The target is FliJ, a flagellar protein from Spirochaetota; the sequence used here may cover just one domain of it. The site is a helical stretch near its amino terminus, where nonpolar side chains lie among charged and polar ones.

Target sequence: MRNFSYRYEKILHLKSFIRKQRELEFSEIALIIEKMRGKILEYKEFLENPPQISDSSLDLEYRRYFDAIAAEIKFLENEIEKLTPEYNRRKEKYIAAKKEERILEKLKEKRYKSYITDYFKEESKILDEISTRKFYES

The binder is an 89-residue minibinder that starts as: MTERQAEALRAAVASNPDPRPFVIFLISRFLQAAPKHGEEAGGLSDEALALLEELQDLQRRARAGEPPSEAVERFLEVMRRYIEAARAS

Predicted complex (target, then binder):
Amino acid sequence: MRNFSYRYEKILHLKSFIRKQRELEFSEIALIIEKMRGKILEYKEFLENPPQISDSSLDLEYRRYFDAIAAEIKFLENEIEKLTPEYNRRKEKYIAAKKEERILEKLKEKRYKSYITDYFKEESKILDEISTRKFYES
Amino acid sequence: MTERQAEALRAAVASNPDPRPFVIFLISRFLQAAPKHGEEAGGLSDEALALLEELQDLQRRARAGEPPSEAVERFLEVMRRYIEAARAS
Repeated sequence: MRNFSYRYEKILHLKSFIRKQRELEFSEIALIIEKMRGKILEYKEFLENPPQISDSSLDLEYRRYFDAIAAEIKFLENEIEKLTPEYNRRKEKYIAAKKEERILEKLKEKRYKSYITDYFKEESKILDEISTRKFYES
Repeated sequence: MTERQAEALRAAVASNPDPRPFVIFLISRFLQAAPKHGEEAGGLSDEALALLEELQDLQRRARAGEPPSEAVERFLEVMRRYIEAARAS
């Protein structure tokens, strides 16, 4: 019985490399955005639960600090918006590469099932020939 | 890639005050171009694909802090081997 071989094995391996590369590129920008969102969440929670201020001589300094935090939230929100087109571009490239890889994977699965079916058909023929020969020789 | 081109890249890295982004850019450009060529050719040999995987690892290491002068030497060596492997297939 011949070993299983797949005509498009080399291009499948290349498509897998491409999918992995697109995945890394997408994960990079996704992580950057996620870190910005994490900082925004931290800052919003701080503004909603500020430290108790018992010393009135510090009120102006705390107000300036809170205003700086609110400005940083706005800045980060704008930076995320600026990154969104590149995020979407990388996401679409990853999805496309994954689909191309999956098409060749499914074809390989189909060819392997055909190979296995043919393998068992050939074994059944050999076993039947052996059984017939033994019957007549005895 | 000619030896003259390789020497020009070495010089560009050595003279650059911030060479890490430049080396990462070189690796990234190649990693975008080489798979497209492989798709047009119907795949790459196992050796050529393994060399692209080496470049992918080099890109990661260059971003993680590998000195740019060492990264460019490795890039040039992998490039030379890749061009030979792609030509043979």

All structures and outcomes described here come from computation, and none has been measured. At the start, the binder's second and third helices and the loop between them face the target around its Leu14, Phe17, Ile18 and Gln21. Each round mutates the best design so far and is compared with it.

Round one puts arginine in place of the binder's His37, a second-helix residue with no steady target contact. The variant is predicted to bind far worse, and the model cannot place it confidently. Contacts do not explain this, though added positive charge may be unwelcome near a target rich in lysine and arginine.

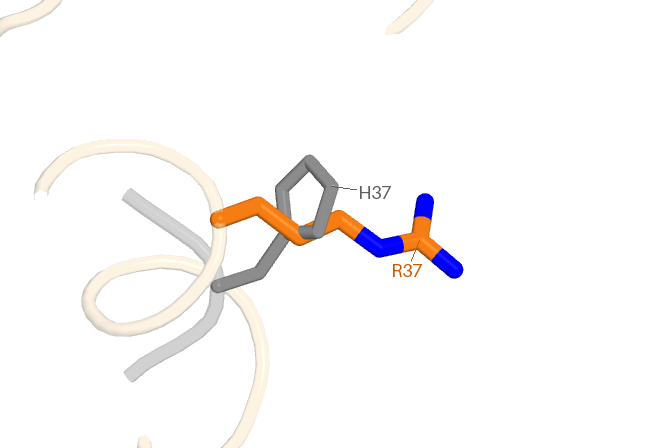
Arginine in place of binder His37, with no target residue near enough to draw; close-ups show old side chains in gray, new ones in orange and target residues in blue. The close-ups each come from a single predicted structure, whose polar contacts are dashed; only those that persist from model to model count as bonds in the text.

Round two tries isoleucine in place of the binder's Pro35, which rests against target Phe17 and Ile18 from the second helix. Predicted binding improves, and the mutation is carried forward. Isoleucine touches the same residues, while binder Arg63 gains a salt bridge to target Glu28. Isoleucine may fill this nonpolar patch more fully, and it restores the backbone amide hydrogen that proline lacks.

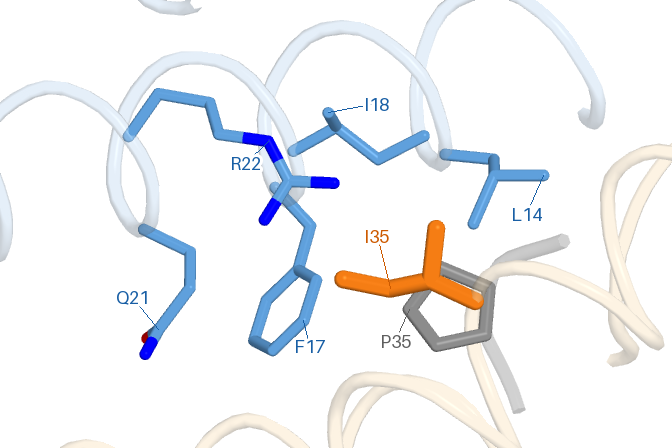
Isoleucine in place of binder Pro35, beside target Phe17, Ile18 and Gln21.

Round three combines valine in place of binder Ile35 with methionine in place of Leu52, in the third helix. Both old residues touch target Phe17, and Ile35 also meets Ile18. This design is predicted to bind far worse. The replacements keep those partners, but binder Leu44 loses target Leu14. The packing may have shifted, though this round cannot apportion the blame.

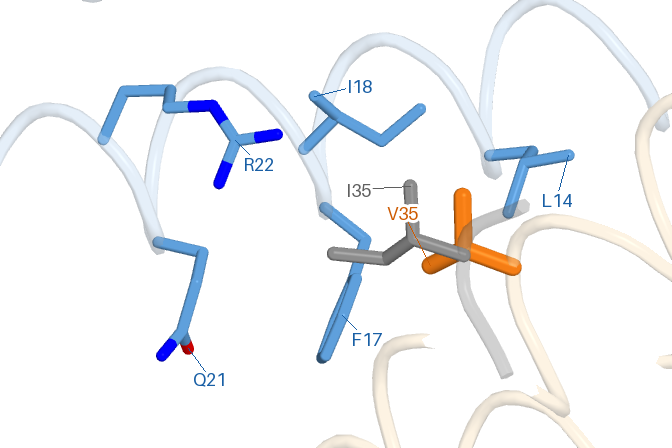
Valine in place of binder Ile35, near target Phe17 and Ile18.

In round four the binder takes tyrosine in place of Leu31, arginine in place of Glu39 and aspartate in place of Gly42. Leu31 lies against target Phe17, Glu39 pairs with target Lys15 and touches Ile18, and Gly42 grazes target Ile11 from the loop. Predicted binding is far worse, with no reliable arrangement of the chains. Reversing the charge opposite Lys15 is one possible cause among the three mutations.

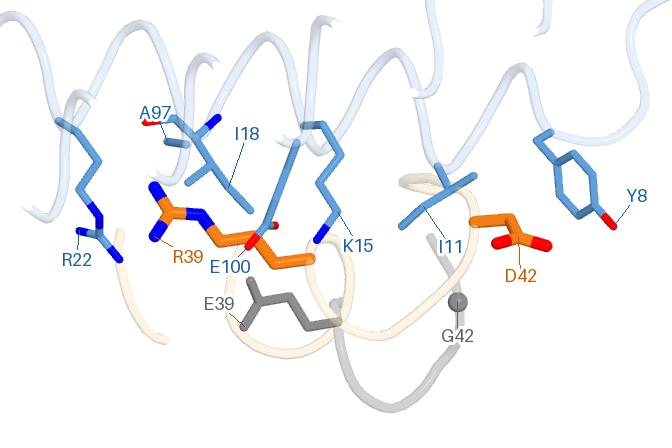
Arginine and aspartate in place of binder Glu39 and Gly42, overlaid on the earlier pose near target Ile11, Lys15 and Ile18.

Round five places lysine in place of the binder's Ser28, which has no lasting hold on the target. The design is predicted to bind about as well and is not kept. Lysine forms a salt bridge with target Glu28 but also approaches target Arg90, and binder Glu39 loses its pairing with Lys15. The gains and losses plausibly cancel.

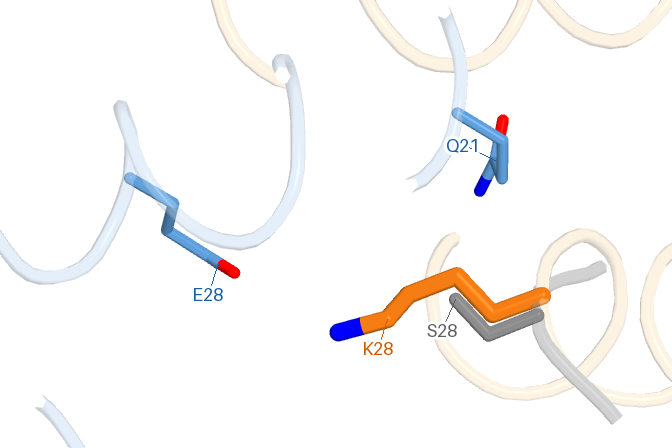
Lysine in place of binder Ser28, with target Gln21 and Glu28.

Round six gives the binder tyrosine in place of Glu39, glutamate in place of Leu44 and alanine in place of Gln56. Glu39 contacts target Lys15 and Ile18, and Leu44 covers target Leu14. Gln56 touches target Phe17 and Leu24 and hydrogen-bonds to Gln21. The variant is predicted to bind far worse and has no trustworthy pose. Putting a charge against Leu14 and removing the glutamine's hydrogen bond could each be costly.

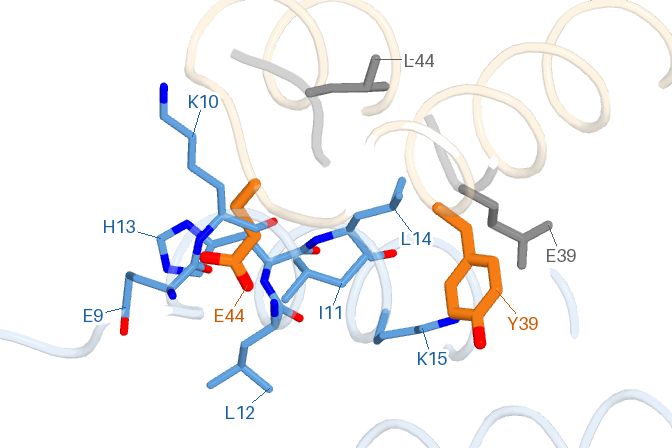
Tyrosine and glutamate in place of binder Glu39 and Leu44, laid onto the earlier pose beside target Ile11, Leu14 and Lys15.

Round seven tests serine in place of binder Gln59, a third-helix residue that hydrogen-bonds to target Gln21. Predicted binding is essentially unchanged, so glutamine stays. Serine makes no steady target contact, which suggests that this hydrogen bond contributes little.

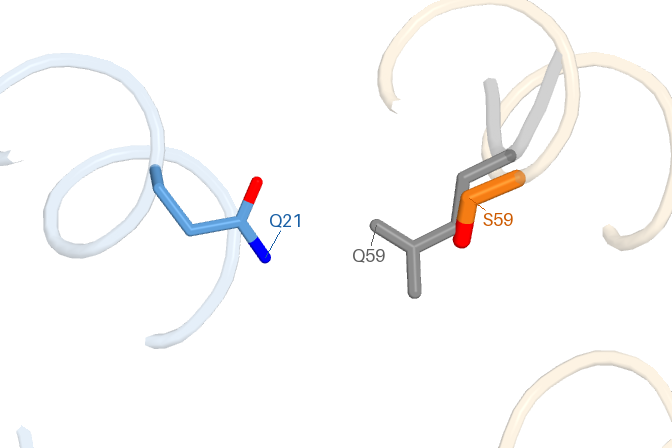
Serine in place of binder Gln59, opposite target Gln21.

Round eight makes a single mutation, valine in place of binder Ile35, against target Phe17 and Ile18. It is predicted to bind worse. Valine reaches both residues but is one carbon smaller and probably fills the space less well. The drop is milder than in round three, suggesting that Met52 carried a cost of its own there.

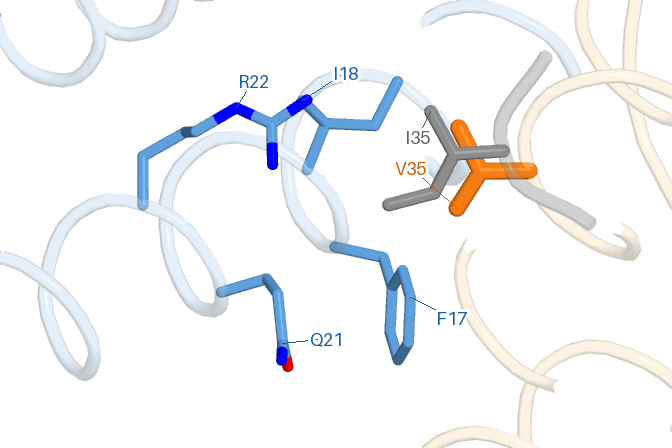
Valine in place of binder Ile35, facing target Phe17, Ile18, Gln21 and Arg22.

Round nine introduces lysine in place of Leu31, asparagine in place of Glu39 and lysine in place of Leu49 on the binder. Both leucines touch target Phe17, and Leu49 also meets His13 and Leu14, while Glu39 contacts target Lys15 and Ile18. The prediction is for far worse binding, and the docking becomes uncertain. Two lysines probably suit this nonpolar patch poorly, although neither is tested alone.

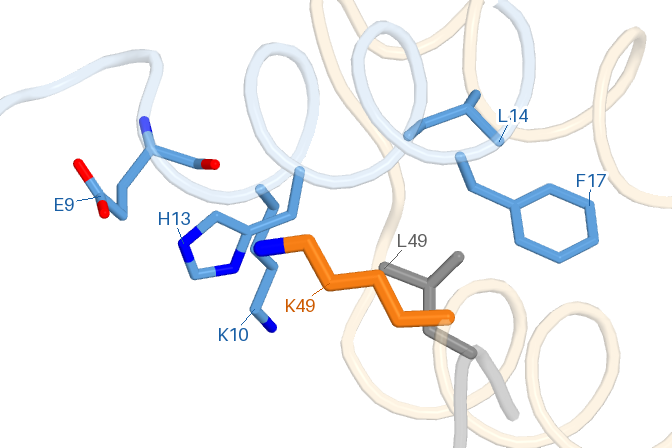
Lysine in place of binder Leu49, superimposed on the earlier pose near target His13, Leu14 and Phe17.

In round ten the binder receives phenylalanine in place of Ile35, tyrosine in place of Leu52 and glutamine in place of Arg63. The first two positions flank target Phe17, and Arg63 pairs with target Glu28. This variant is predicted to bind far worse, without a dependable pose. Two added rings may crowd Phe17, but their effect cannot be separated from that of the arginine's removal.

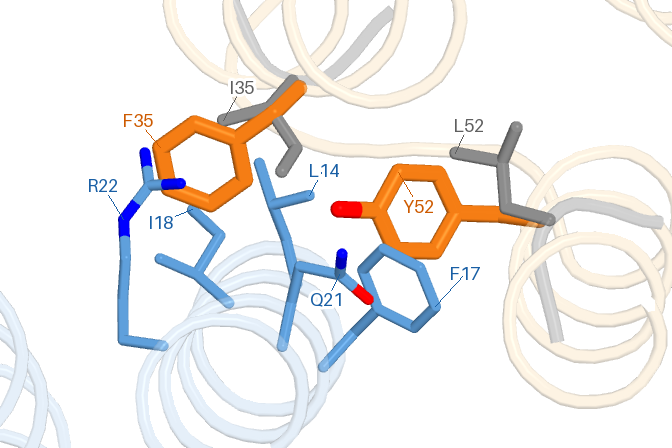
Phenylalanine and tyrosine in place of binder Ile35 and Leu52, overlaid on the earlier pose around target Phe17 and Ile18.

Round eleven tries tyrosine in place of binder Leu44, the loop residue on target Leu14. Predicted binding falls a long way, and no convincing complex emerges. One possibility is that tyrosine's hydroxyl lands in nonpolar surroundings without a hydrogen-bond partner.

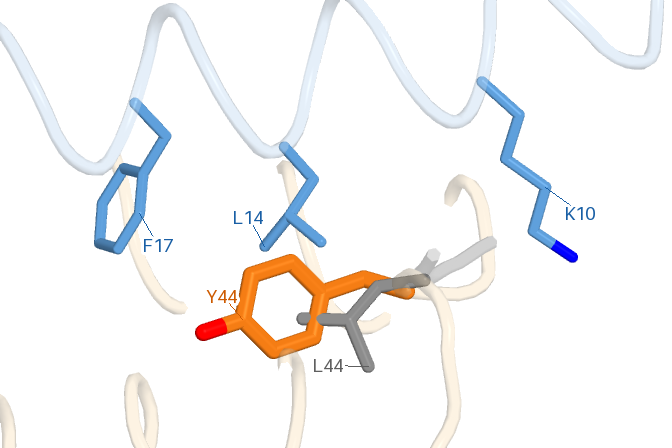
Tyrosine in place of binder Leu44, with target Lys10, Leu14 and Phe17.

Round twelve uses asparagine in place of both Leu44 and Glu53 on the binder, which touch target Leu14 and Phe17 respectively. The design is predicted to bind far worse, and its placement is unreliable. This fits a need for nonpolar contact at position 44, though the mutation at 53 may contribute.

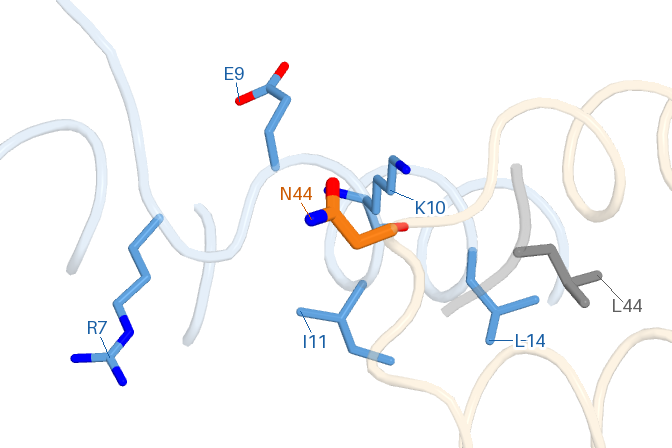
Asparagine in place of binder Leu44, laid onto the earlier pose near target Lys10, Ile11 and Leu14.

Round thirteen pairs glutamate in place of binder His37, which has no steady target contact, with leucine in place of Arg63, the partner of target Glu28. The variant is predicted to bind better, and both mutations are kept. Glu37 still makes no steady contact, and Leu63 rests against Glu28. Binder Ile35 now reaches target Gln21, and binder Gln56 touches Lys20 and hydrogen-bonds to the backbone of Phe17, while Glu39's salt bridge disappears. Both mutations make the binder more negative, which would fit round one, but neither can be credited alone.

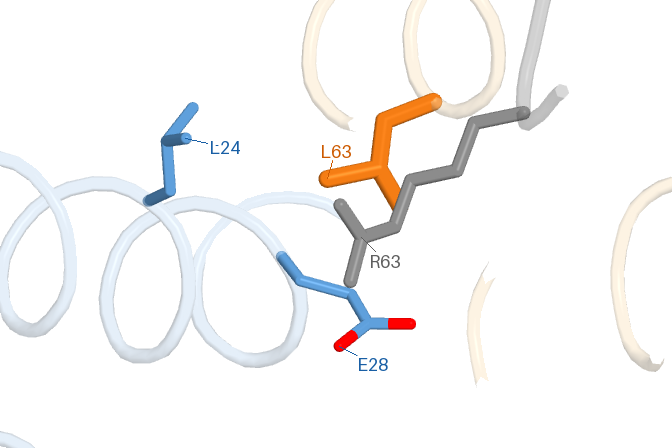
Leucine in place of binder Arg63, beside target Leu24 and Glu28.

Round fourteen puts leucine in place of binder Ile35, now touching target Phe17, Ile18 and Gln21. Predicted binding is far worse. Leucine meets the same residues, so the contacts offer no explanation. Since the two are isomers, shape is the likely issue: with valine also falling short, this spot seems to favor both isoleucine's size and its branching near the backbone.

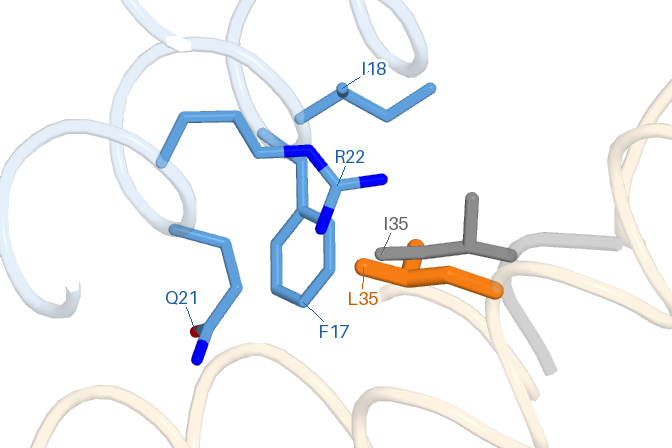
Leucine in place of binder Ile35, against target Phe17, Ile18 and Gln21.

Round fifteen gives the binder asparagine in place of Leu31, asparagine in place of Gln32 and phenylalanine in place of Leu44. Leu31 touches target Phe17, Gln32 has no steady partner, and Leu44 sits on target Leu14. This combination is predicted to bind better and becomes the best design so far.

Asn31 stays against Phe17 and hydrogen-bonds to target Gln21, Asn32 bonds to target Arg22 and Glu25, and binder Ser28 also bonds to Glu25. Phe44 spans Leu14 and Phe17. The gain may come from the polar network, the broader nonpolar contact or both. Phenylalanine's presence here is consistent with the hydroxyl being tyrosine's problem, although the surrounding sequence differs.

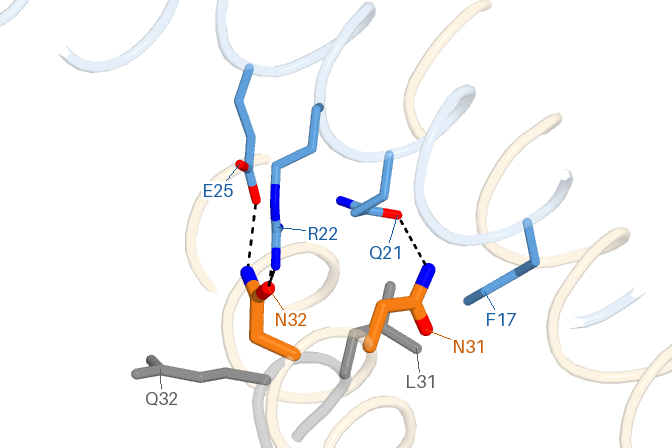
Asparagines in place of binder Leu31 and Gln32, with target Phe17, Gln21, Arg22 and Glu25.

Round sixteen tests leucine in place of binder Gln59, which hydrogen-bonds to target Gln21 and touches Leu24. The variant is predicted to bind about equally well and is set aside. Leucine keeps the Leu24 contact, and binder Ser28 picks up a bond to Gln21. As with serine, position 59 appears tolerant.

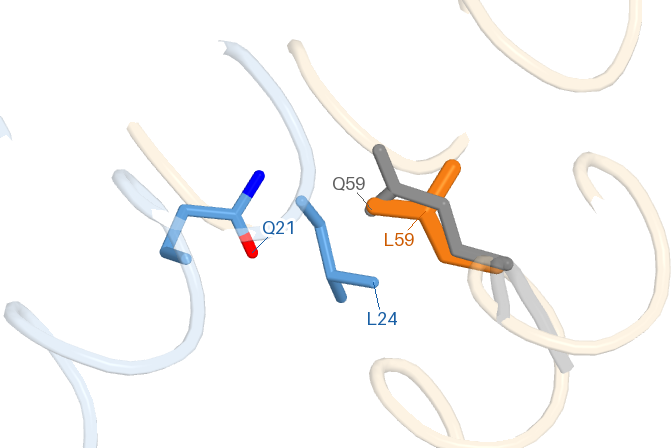
Leucine in place of binder Gln59, near target Gln21 and Leu24.

Round seventeen brings phenylalanine in place of binder Asn32, which bonds to target Arg22 and Glu25, and asparagine in place of Leu52, which touches target Phe17. The design is predicted to bind worse. Phe32 lies against Gln21 and Arg22 without the old hydrogen bonds, and binder Ser28 and Asn31 lose theirs too. Asn52 still touches Phe17. Either the broken network or the more polar neighbor for Phe17 could be responsible.

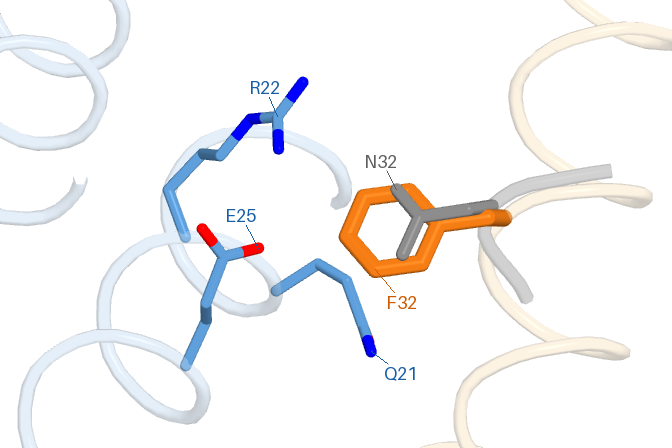
Phenylalanine in place of binder Asn32, facing target Gln21, Arg22 and Glu25.

The best design overall is the one from round fifteen, carrying Asn31, Asn32, Ile35, Glu37, Phe44 and Leu63. It has a confidently modelled interface and is predicted to bind far better than the start.

Final sequence: MTERQAEALRAAVASNPDPRPFVIFLISRFNNAAIKEGEEAGGFSDEALALLEELQDLQRRALAGEPPSEAVERFLEVMRRYIEAARAS

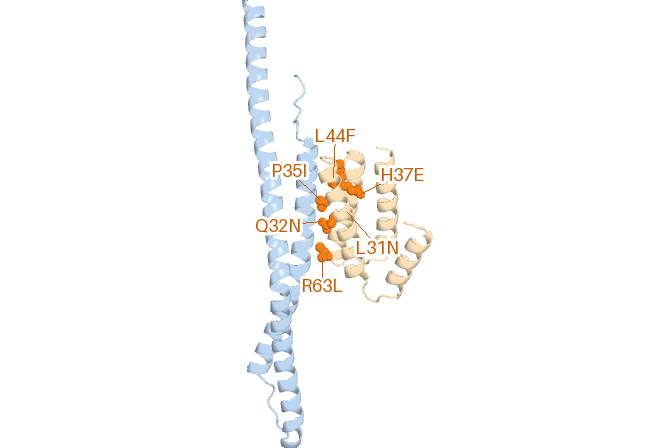
The whole final complex, with the target pale blue, the binder pale orange and side chains that differ from the start as orange spheres.

For this target, the predictions favor a closely fitted nonpolar surface around its Phe17, Leu14 and Ile18. Binder position 35 has the clearest preference, for isoleucine over proline, valine or leucine. Position 44 suits leucine or phenylalanine, and the leucines at 49 and 52 are best retained, though they were changed only in combinations. Beside that core, the favored design offers small, neutral hydrogen-bonding side chains at 28, 31 and 32 to target Gln21, Arg22 and Glu25. Binder Gln56 bridges target Phe17 and Gln21, and Leu63 meets target Leu24 and Glu28, while position 59 is flexible.

The predictions argue against arginine at binder position 37 and tyrosine at 44. With less certainty, they also discourage charged or polar replacements for the core's nonpolar residues and bulky rings at 31, 32, 35 or 52. Salt bridges appear to be a low priority, since adding one brings no predicted gain in round five and the best design has none with the target.